Engineer: The nanobody covers a mostly helical surface, part hydrophobic and part charged, on a flagellar basal-body/hook protein C-terminal domain-containing protein from Alphaproteobacteria.

The target is: MKIVTTALSGLMANQQRLETSAQNIVNANSTGNRDTVFQPQRTVLSPAPNGSGVVALTSPVSPASFPAFQPDSPNADEAGLVETPNVSLIGEIVEMKSAEASYKASLRLLETAQDLSEQLLDTGDRDERG

The starting nanobody is: EVQLVESGGGVVQPGGSLRLSCAASGFTVSSYYMYWYRQAAGIERELIASIFDPGIILYVDSVKGRFTISRDNSENTMYLQMNSLRAEDTGLYYCASINLDLSDLENARLYWGQGTLVTVSS

Structure prediction before any mutation:
């Protein structure tokens, strides 16, 4: 019971990490003004309040963007500046590899629990057939 | 040279279906994280689906249950099956790919296809 709940929470939480990072990556080269620029997100894992497993907490990255000089851009202000999202491609790659590894670990935990249950049922079933 | 070529776009009515293809060359599709994203006029590019090794698949909420991403390693091609299409699905659809080999971060880059147009209209 608790092992399955923990594994499922890990799958869900790490899937959110992957989705957050993938969204940051595909928007990394976008531009805007302070009101329209893509807002990168960061997902962190926290222990579940019930003590079993994890929950994902997603919040905006701060600062959300940095100014860049692109005077010919339609998004440029009077000084020729646009806003570019605060996304590190290498940082997102590392995050995705970490989240993938944690997702796989949760999946193996779930599969191990299923295999153990099958072994216990096989042993009991043979004796009861007697 | 890495290349991604999308195909399968077209005009369909609401409720219709399309299957997009992303043919890859210069790398093996099973070795890279791959994405579908779309761009409607006047809107930033939107991630819609991702496929990770081994078979970890993510969808954004607006397409869950309607779109299915898959990979065919023997054809070196990624697919996007789009069902129950809506007017808001209209846009230019791109596939993208990134190399995730941490020992080769110097070559980490995002590769893009040219896009295929999907129009959903009555």
């Amino acid at each position: 019971m608790k092992i399955v709940t923990t594994a499922l929470s890990g799958l869900m939480a790490n899937q959110q990490r992957l989705e957050t990072s993938a969204q940051n990556i595909v928007n990394a080269n976008s531009t805007g003004n302070r009101d329209t620029v893509f807002q990168p997100q960061r997902t962190v894992l926290s222990p579940a309040p019930n003590g079993s497993g994890v929950v994902a907490l997603t919040s905006p990255v701060s600062p959300a963007s940095f100014p860049a000089f692109q005077p010919d851009s339609p998004n440029a202000d009077e000084a020729g500046l646009v806003e570019t999202p605060n996304v590190s491609l290498i940082g997102e790659i590392v995050e995705m590899k970490s989240a993938e590894a944690s997702y796989k670990a949760s999946l193996r935990l779930l599969e191990t629990a299923q295999d153990l249950s099958e072994q216990l049922l096989d042993t009991g079933d043979r004796d009861e057939r007697g | 040279e890495v290349q991604l070529v999308e195909s399968g776009g077209g005009v369909v009515q609401p409720g219709g279906s399309l299957r997009l293809s992303c043919a890859a060359s210069g790398f093996t599709v099973s070795s890279y994280y791959m994405y579908w994203y779309r761009q409607a006029a006047g809107i930033e590019r939107e991630l819609i689906a991702s496929i990770f090794d081994p078979g970890i698949i993510l969808y954004v909420d607006s397409v869950k249950g309607r779109f299915t991403i898959s990979r065919d390693n023997s054809e070196n091609t990624m697919y996007l099956q789009m069902n129950s299409l809506r007017a808001e699905d209209t846009g230019l659809y791109y596939c993208a790919s990134i190399n995730l080999d941490l020992s080769d971060l110097e070559n980490a880059r995002l590769y893009w296809g040219q896009g295929t147009l999907v129009t959903v209209s009555s």

Analyst: Every structure and binding effect we discuss is computed, not measured. Numbering runs sequentially along each chain rather than by an antibody scheme, and swaps are always in the nanobody.

Engineer: What about lysine in place of Tyr59 and leucine in place of Asn99?

Analyst: Tyr59 in CDR2 has no lasting target contact, and Asn99 in CDR3 grazes target Ile93. The pair ranks worse, with no reliable binding pose. Such sparse contacts don't explain why.

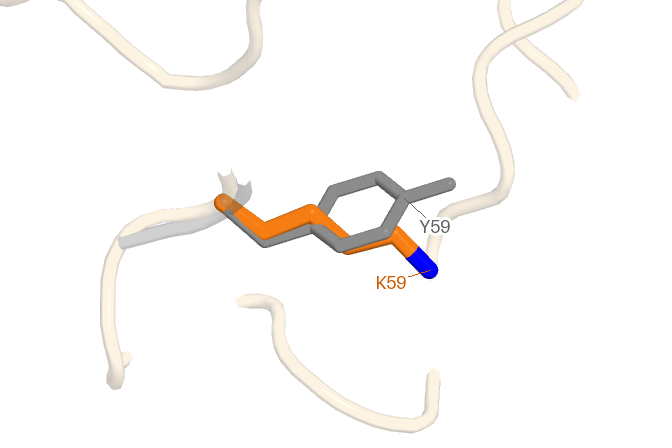
Lysine (orange) in place of Tyr59 (gray) is overlaid on the earlier pose, with no target residue (blue elsewhere) close enough to draw. Here and below, any dashes link polar atoms that lie close in one sampled model; the text counts only contacts that most of the models share.

Engineer: Leucine in place of Phe52, with isoleucine in place of Leu58?

Analyst: Both CDR2 residues touch target Leu18, and Leu58 also meets target Gln15 and Glu19. Predicted affinity is lower. The pose is uncertain, and neither swap can be blamed alone.

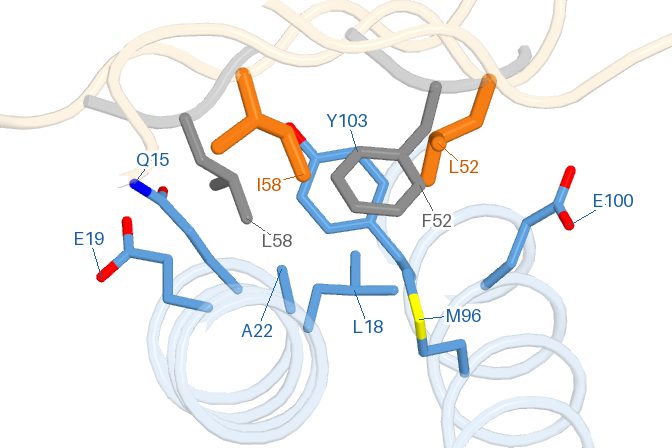
Leu52 and Ile58 appear with target Gln15, Leu18, Glu19 and Glu100.

Engineer: Phenylalanine in place of both Tyr33 and Arg109?

Analyst: Tyr33 in CDR1 rests against target Met96 and Glu100, hydrogen-bonding to the latter. Arg109 in CDR3 brushes target Leu89. This is a poorer predicted binder, without a dependable pose. Losing the tyrosine hydroxyl may contribute.

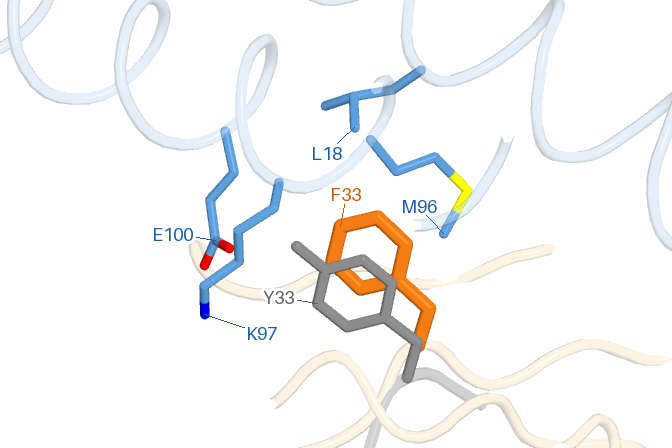
Phenylalanine in place of Tyr33 is shown with target Met96, Lys97 and Glu100.

Engineer: How about aspartate in place of Tyr35 and glutamate in place of Leu100?

Analyst: Tyr35 in CDR1 covers target Ala22, while Leu100 in CDR3 lies against target Ile93 and Lys97. Predicted affinity decreases. No clear pose emerges, perhaps because burying carboxylates is costly.

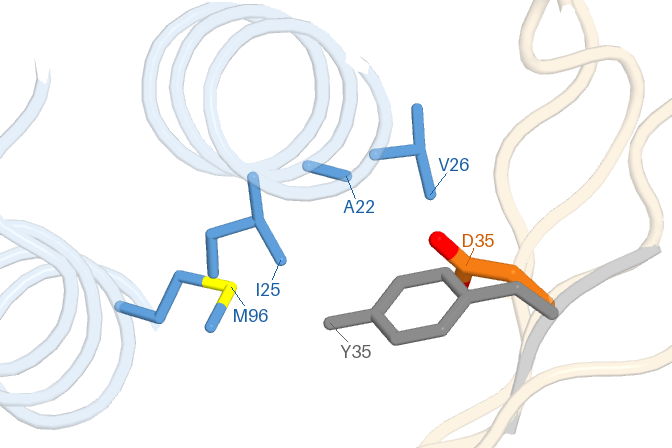
Aspartate in place of Tyr35 is overlaid on the earlier pose beside target Ala22, Ile25, Val26 and Met96.

Engineer: Tryptophan in place of Phe52, plus leucine in place of Ile56?

Analyst: Both touch target Leu18, and Ile56, also in CDR2, reaches target Tyr103. The variant ranks worse and cannot be placed reliably. The larger ring might crowd the interface.

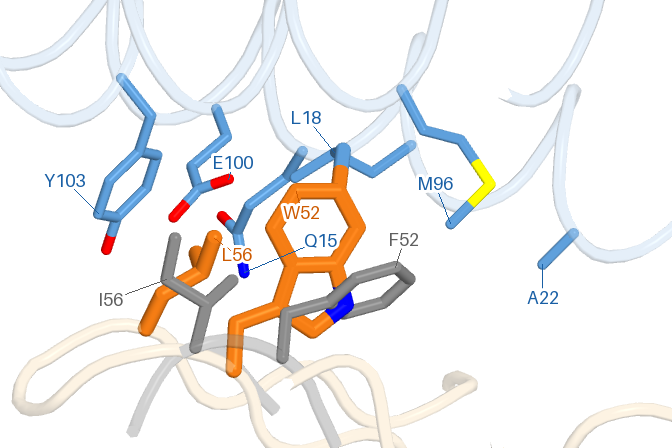
Trp52 and Leu56 are drawn with target Leu18, Met96, Glu100 and Tyr103.

Engineer: And glutamate in place of Tyr35, with phenylalanine in place of Leu102?

Analyst: Tyr35 meets target Ala22, and Leu102 in CDR3 meets target Lys97. Predicted affinity is lower, and the pose is unresolved. An acid at 35 is again a suspect, though never tested alone.

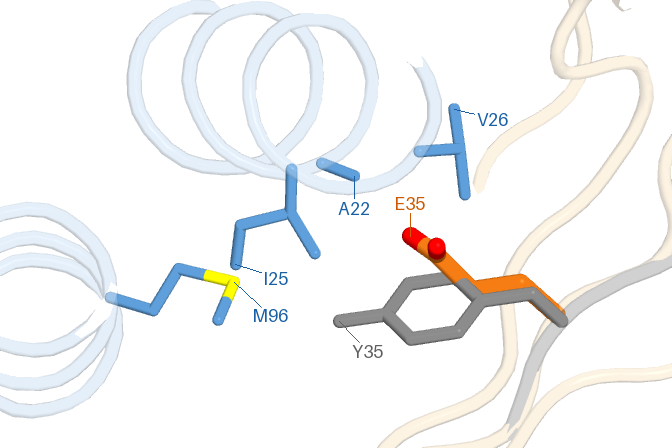
Glutamate in place of Tyr35 is overlaid on the earlier pose near target Ala22, Ile25, Val26 and Met96.

Engineer: Histidine in place of Asp53 and glutamine in place of Ile57?

Analyst: In CDR2, Asp53 forms a salt bridge with target Lys104 but sits near the like charge of target Glu100. Ile57 makes no consistent contact. Predicted affinity is essentially unchanged. His53 only skims those two target residues and Gln57 stays free, so lost attraction and relieved repulsion may cancel.

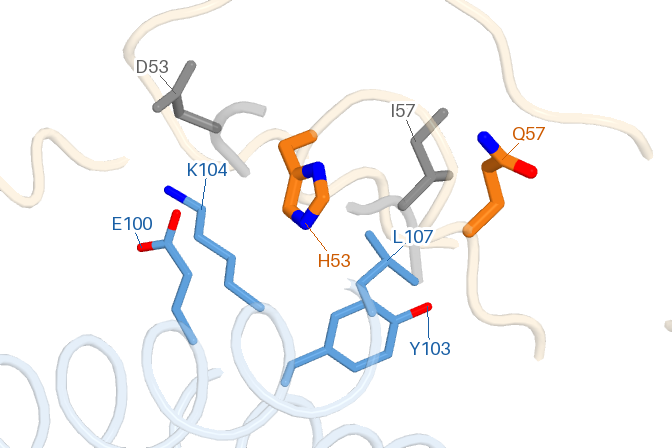
His53 and Gln57 appear with target Glu100, Tyr103, Lys104 and Leu107.

Engineer: What does arginine in place of Asp53 do alone?

Analyst: The start is still the current lead, with Asp53 bridging to target Lys104. Against it, this ranks worse. There is no trustworthy pose, but repulsion from that lysine or arginine's bulk could be responsible.

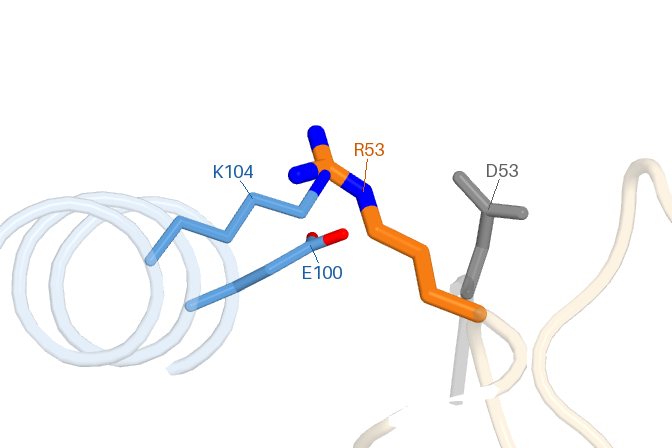
Arginine in place of Asp53 is overlaid on the earlier pose beside target Glu100 and Lys104.

Engineer: Isoleucine in place of Phe52?

Analyst: The ring leans on target Leu18. Predicted affinity increases with the swap, making this the current lead. Ile52 lies against target Glu100 instead. A smaller aliphatic side chain probably fits more easily here.

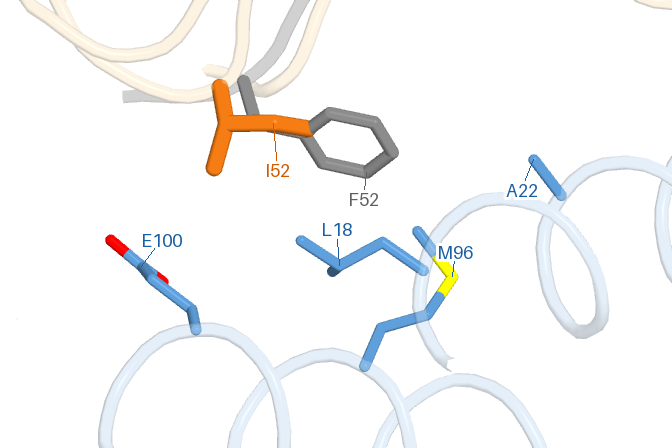
Isoleucine in place of Phe52 is shown with target Leu18, Ala22, Met96 and Glu100.

Engineer: Proline in place of Leu100, with tyrosine in place of Leu110?

Analyst: Leu100 now touches target Ile93, Met96 and Lys97, and Leu110, also in CDR3, touches target Ile25. The pair ranks better and is carried forward. Pro100 makes only glancing contact, Tyr110 spans target Ile25 and Leu89, and binder Leu102 gains target Ile93. Proline may steady the loop, though this round cannot divide the credit.

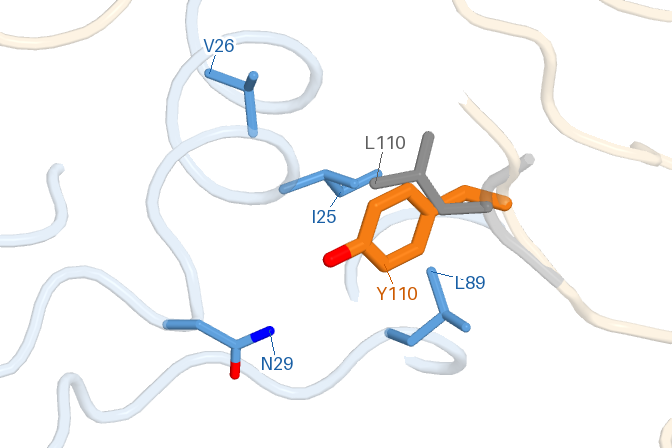
Tyrosine in place of Leu110 appears with target Ile25, Val26, Asn29 and Leu89.

Engineer: Leucine in place of Ile52 and serine in place of Pro54?

Analyst: Ile52 contacts target Glu100, while Pro54 in CDR2 has no stable partner at this point. The result is a better predicted binder, and both swaps stay. Leu52 reaches target Leu18 and Glu100, and Ser54 hydrogen-bonds to that glutamate. These gains may outweigh losing Asp53's salt bridge and Tyr35's contact with target Met96. Since leucine is tolerated at 52 here, suspicion in the second round shifts toward Ile58.

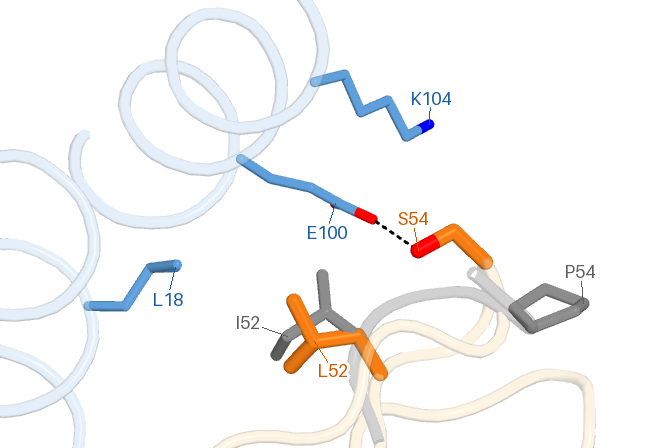
Leu52 and Ser54 are drawn with target Leu18, Glu100 and Lys104.

Engineer: Isoleucine in place of both Asp53 and Tyr110?

Analyst: In the current lead, Asp53 sits near target Glu100, and Tyr110 touches target Ile25 and hydrogen-bonds to target Asn29. Predicted affinity decreases. Ile53 hardly reaches the glutamate, and Ile110 keeps only Ile25. Despite gains around target Lys97 and Glu100, framework residues Glu44 and Arg45 lose contacts with target Phe38 and Gln23, respectively, which may matter more than the relieved repulsion.

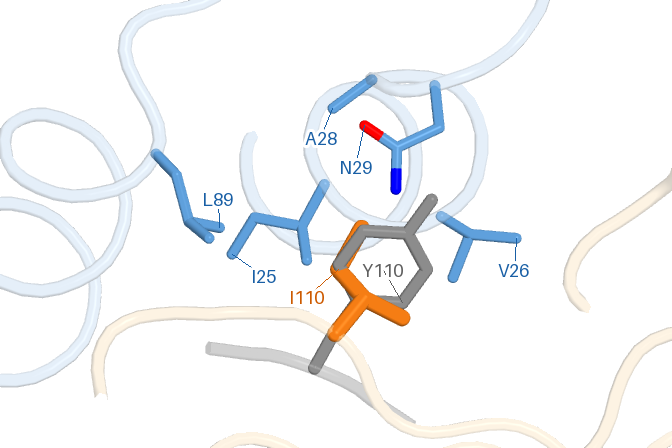
Isoleucine in place of Tyr110 is shown with target Ile25, Val26, Asn29 and Leu89.

Engineer: What about tyrosine in place of Leu102 and leucine in place of Tyr110?

Analyst: Leu102 covers target Ile93, Val94 and Lys97, and Tyr110 holds target Ile25 and Asn29. Predicted affinity is higher, so this becomes the current lead. Tyr102 lies on target Val94 and Lys97, and Leu110 on target Ile25 and Val26. Binder Tyr35 gains target Ile25, Val26 and Met96. That hydrophobic packing plausibly offsets losing two framework hydrogen bonds and Tyr33's packing against target Glu100.

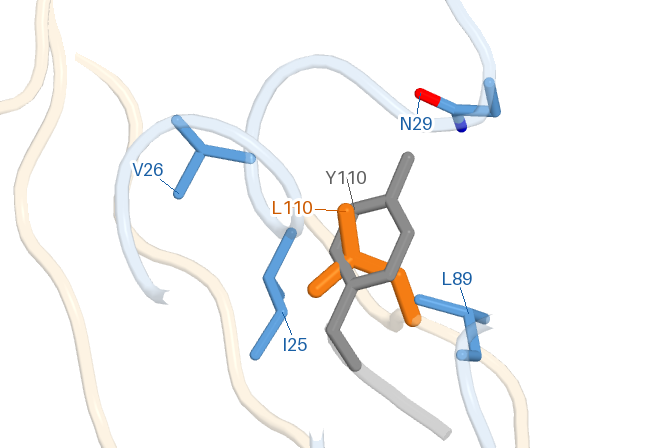
Leucine in place of Tyr110 appears with target Ile25, Val26, Asn29 and Leu89.

Engineer: Arginine in place of Leu52, plus leucine in place of Ile98?

Analyst: Leu52 rests on target Glu100, and Ile98 in CDR3 on target Leu89 and Ile93. This ranks far worse, and the pose changes. Arg52 hydrogen-bonds to target Asn29 and the backbones of target Ala28 and Val87, while Leu98 meets target Leu89 and Ile90. A long, charged residue at 52 may not fit the earlier arrangement, though either swap could contribute.

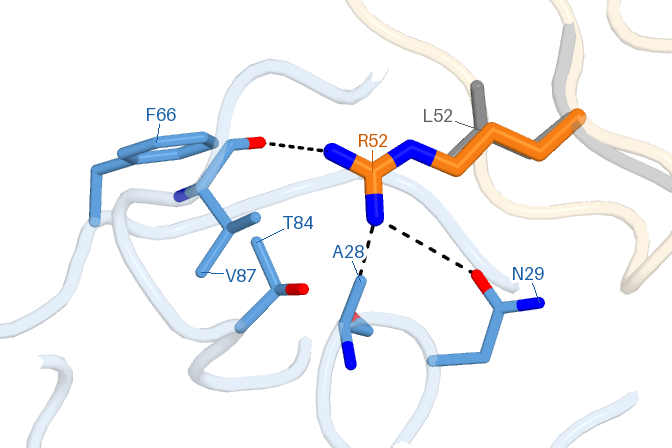
Arginine in place of Leu52 is shown, with the binders superimposed, near target Ala28, Asn29 and Val87.

Engineer: Leucine in place of Pro100 and methionine in place of Leu110?

Analyst: Pro100 grazes target Ile93 and Lys97, and Leu110 covers target Ile25 and Val26. The variant is a poorer predicted binder. Leu100 packs more fully than proline, but Met110 keeps only Ile25. Binder Tyr35 loses its three added contacts, a possible cause even though the two framework hydrogen bonds return.

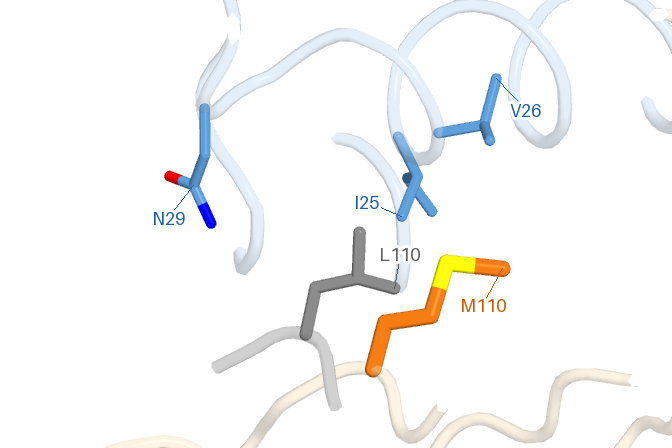
Methionine in place of Leu110 is drawn with target Ile25, Val26 and Asn29.

Engineer: Tryptophan in place of Ser50?

Analyst: This CDR2 serine just reaches target Ala22. Predicted affinity is lower than for the current lead. Trp50 contacts target Gln15, Leu18 and Glu19, but binder Tyr35 loses target Ile25 and Val26, and Arg45 loses its hydrogen bond to that valine's backbone. The bulky ring may gain contacts by shifting its neighbours.

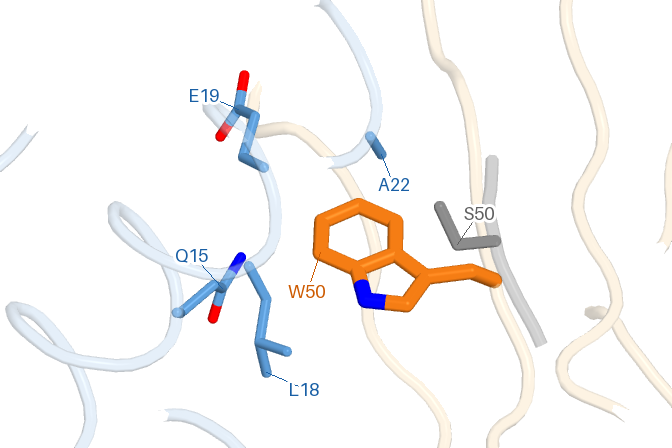
Tryptophan in place of Ser50 appears with target Gln15, Leu18, Glu19 and Ala22.

Engineer: Which design ranks best overall?

Analyst: The one from round thirteen, carrying Leu52, Ser54, Pro100 and Tyr102. It ranks far better than the start, and its interface is predicted with confidence.

Its sequence is: EVQLVESGGGVVQPGGSLRLSCAASGFTVSSYYMYWYRQAAGIERELIASILDSGIILYVDSVKGRFTISRDNSENTMYLQMNSLRAEDTGLYYCASINPDYSDLENARLYWGQGTLVTVSS

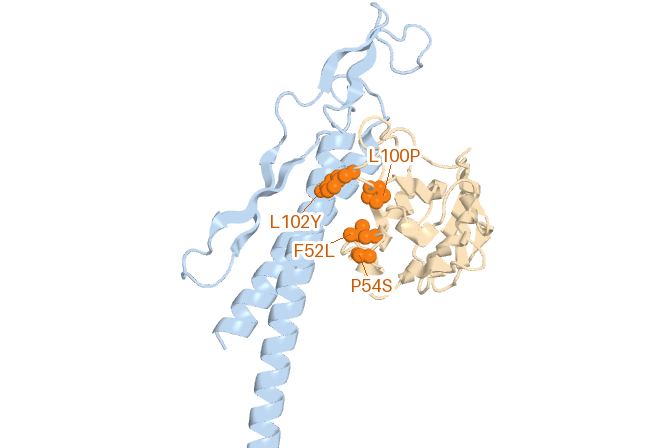
The whole complex shows the target in pale blue and the binder in pale orange, with side chains that differ from the start as orange spheres.

Engineer: So what does this target want from a binder?

Analyst: The predictions favor hydrophobic cover across its helices. Binder Tyr35, Tyr37, Leu47 and Leu110 share the patch around target Ala22, Ile25 and Val26. Binder Ile98, Tyr102 and Leu105 cover target Leu89, Ile90, Ile93, Val94 and Lys97. Aliphatic Ile56 meets target Tyr103 and Lys104, and Leu58 meets target Gln15 and Leu18. Polar anchors complete the site: binder Tyr33 and Ser54 hydrogen-bond to target Glu100, and Arg45 to target Val26, Asn27 and Asn29.

They also favor a medium aliphatic residue at binder position 52 and, on evidence from paired swaps only, proline at 100 and leucine at 110. They disfavor tryptophan at 50 and arginine at 53 and, less certainly, acids at 35, tryptophan or arginine at 52, and losing the hydroxyl at 33. Extra contacts at one position need not raise predicted affinity when packing elsewhere is lost.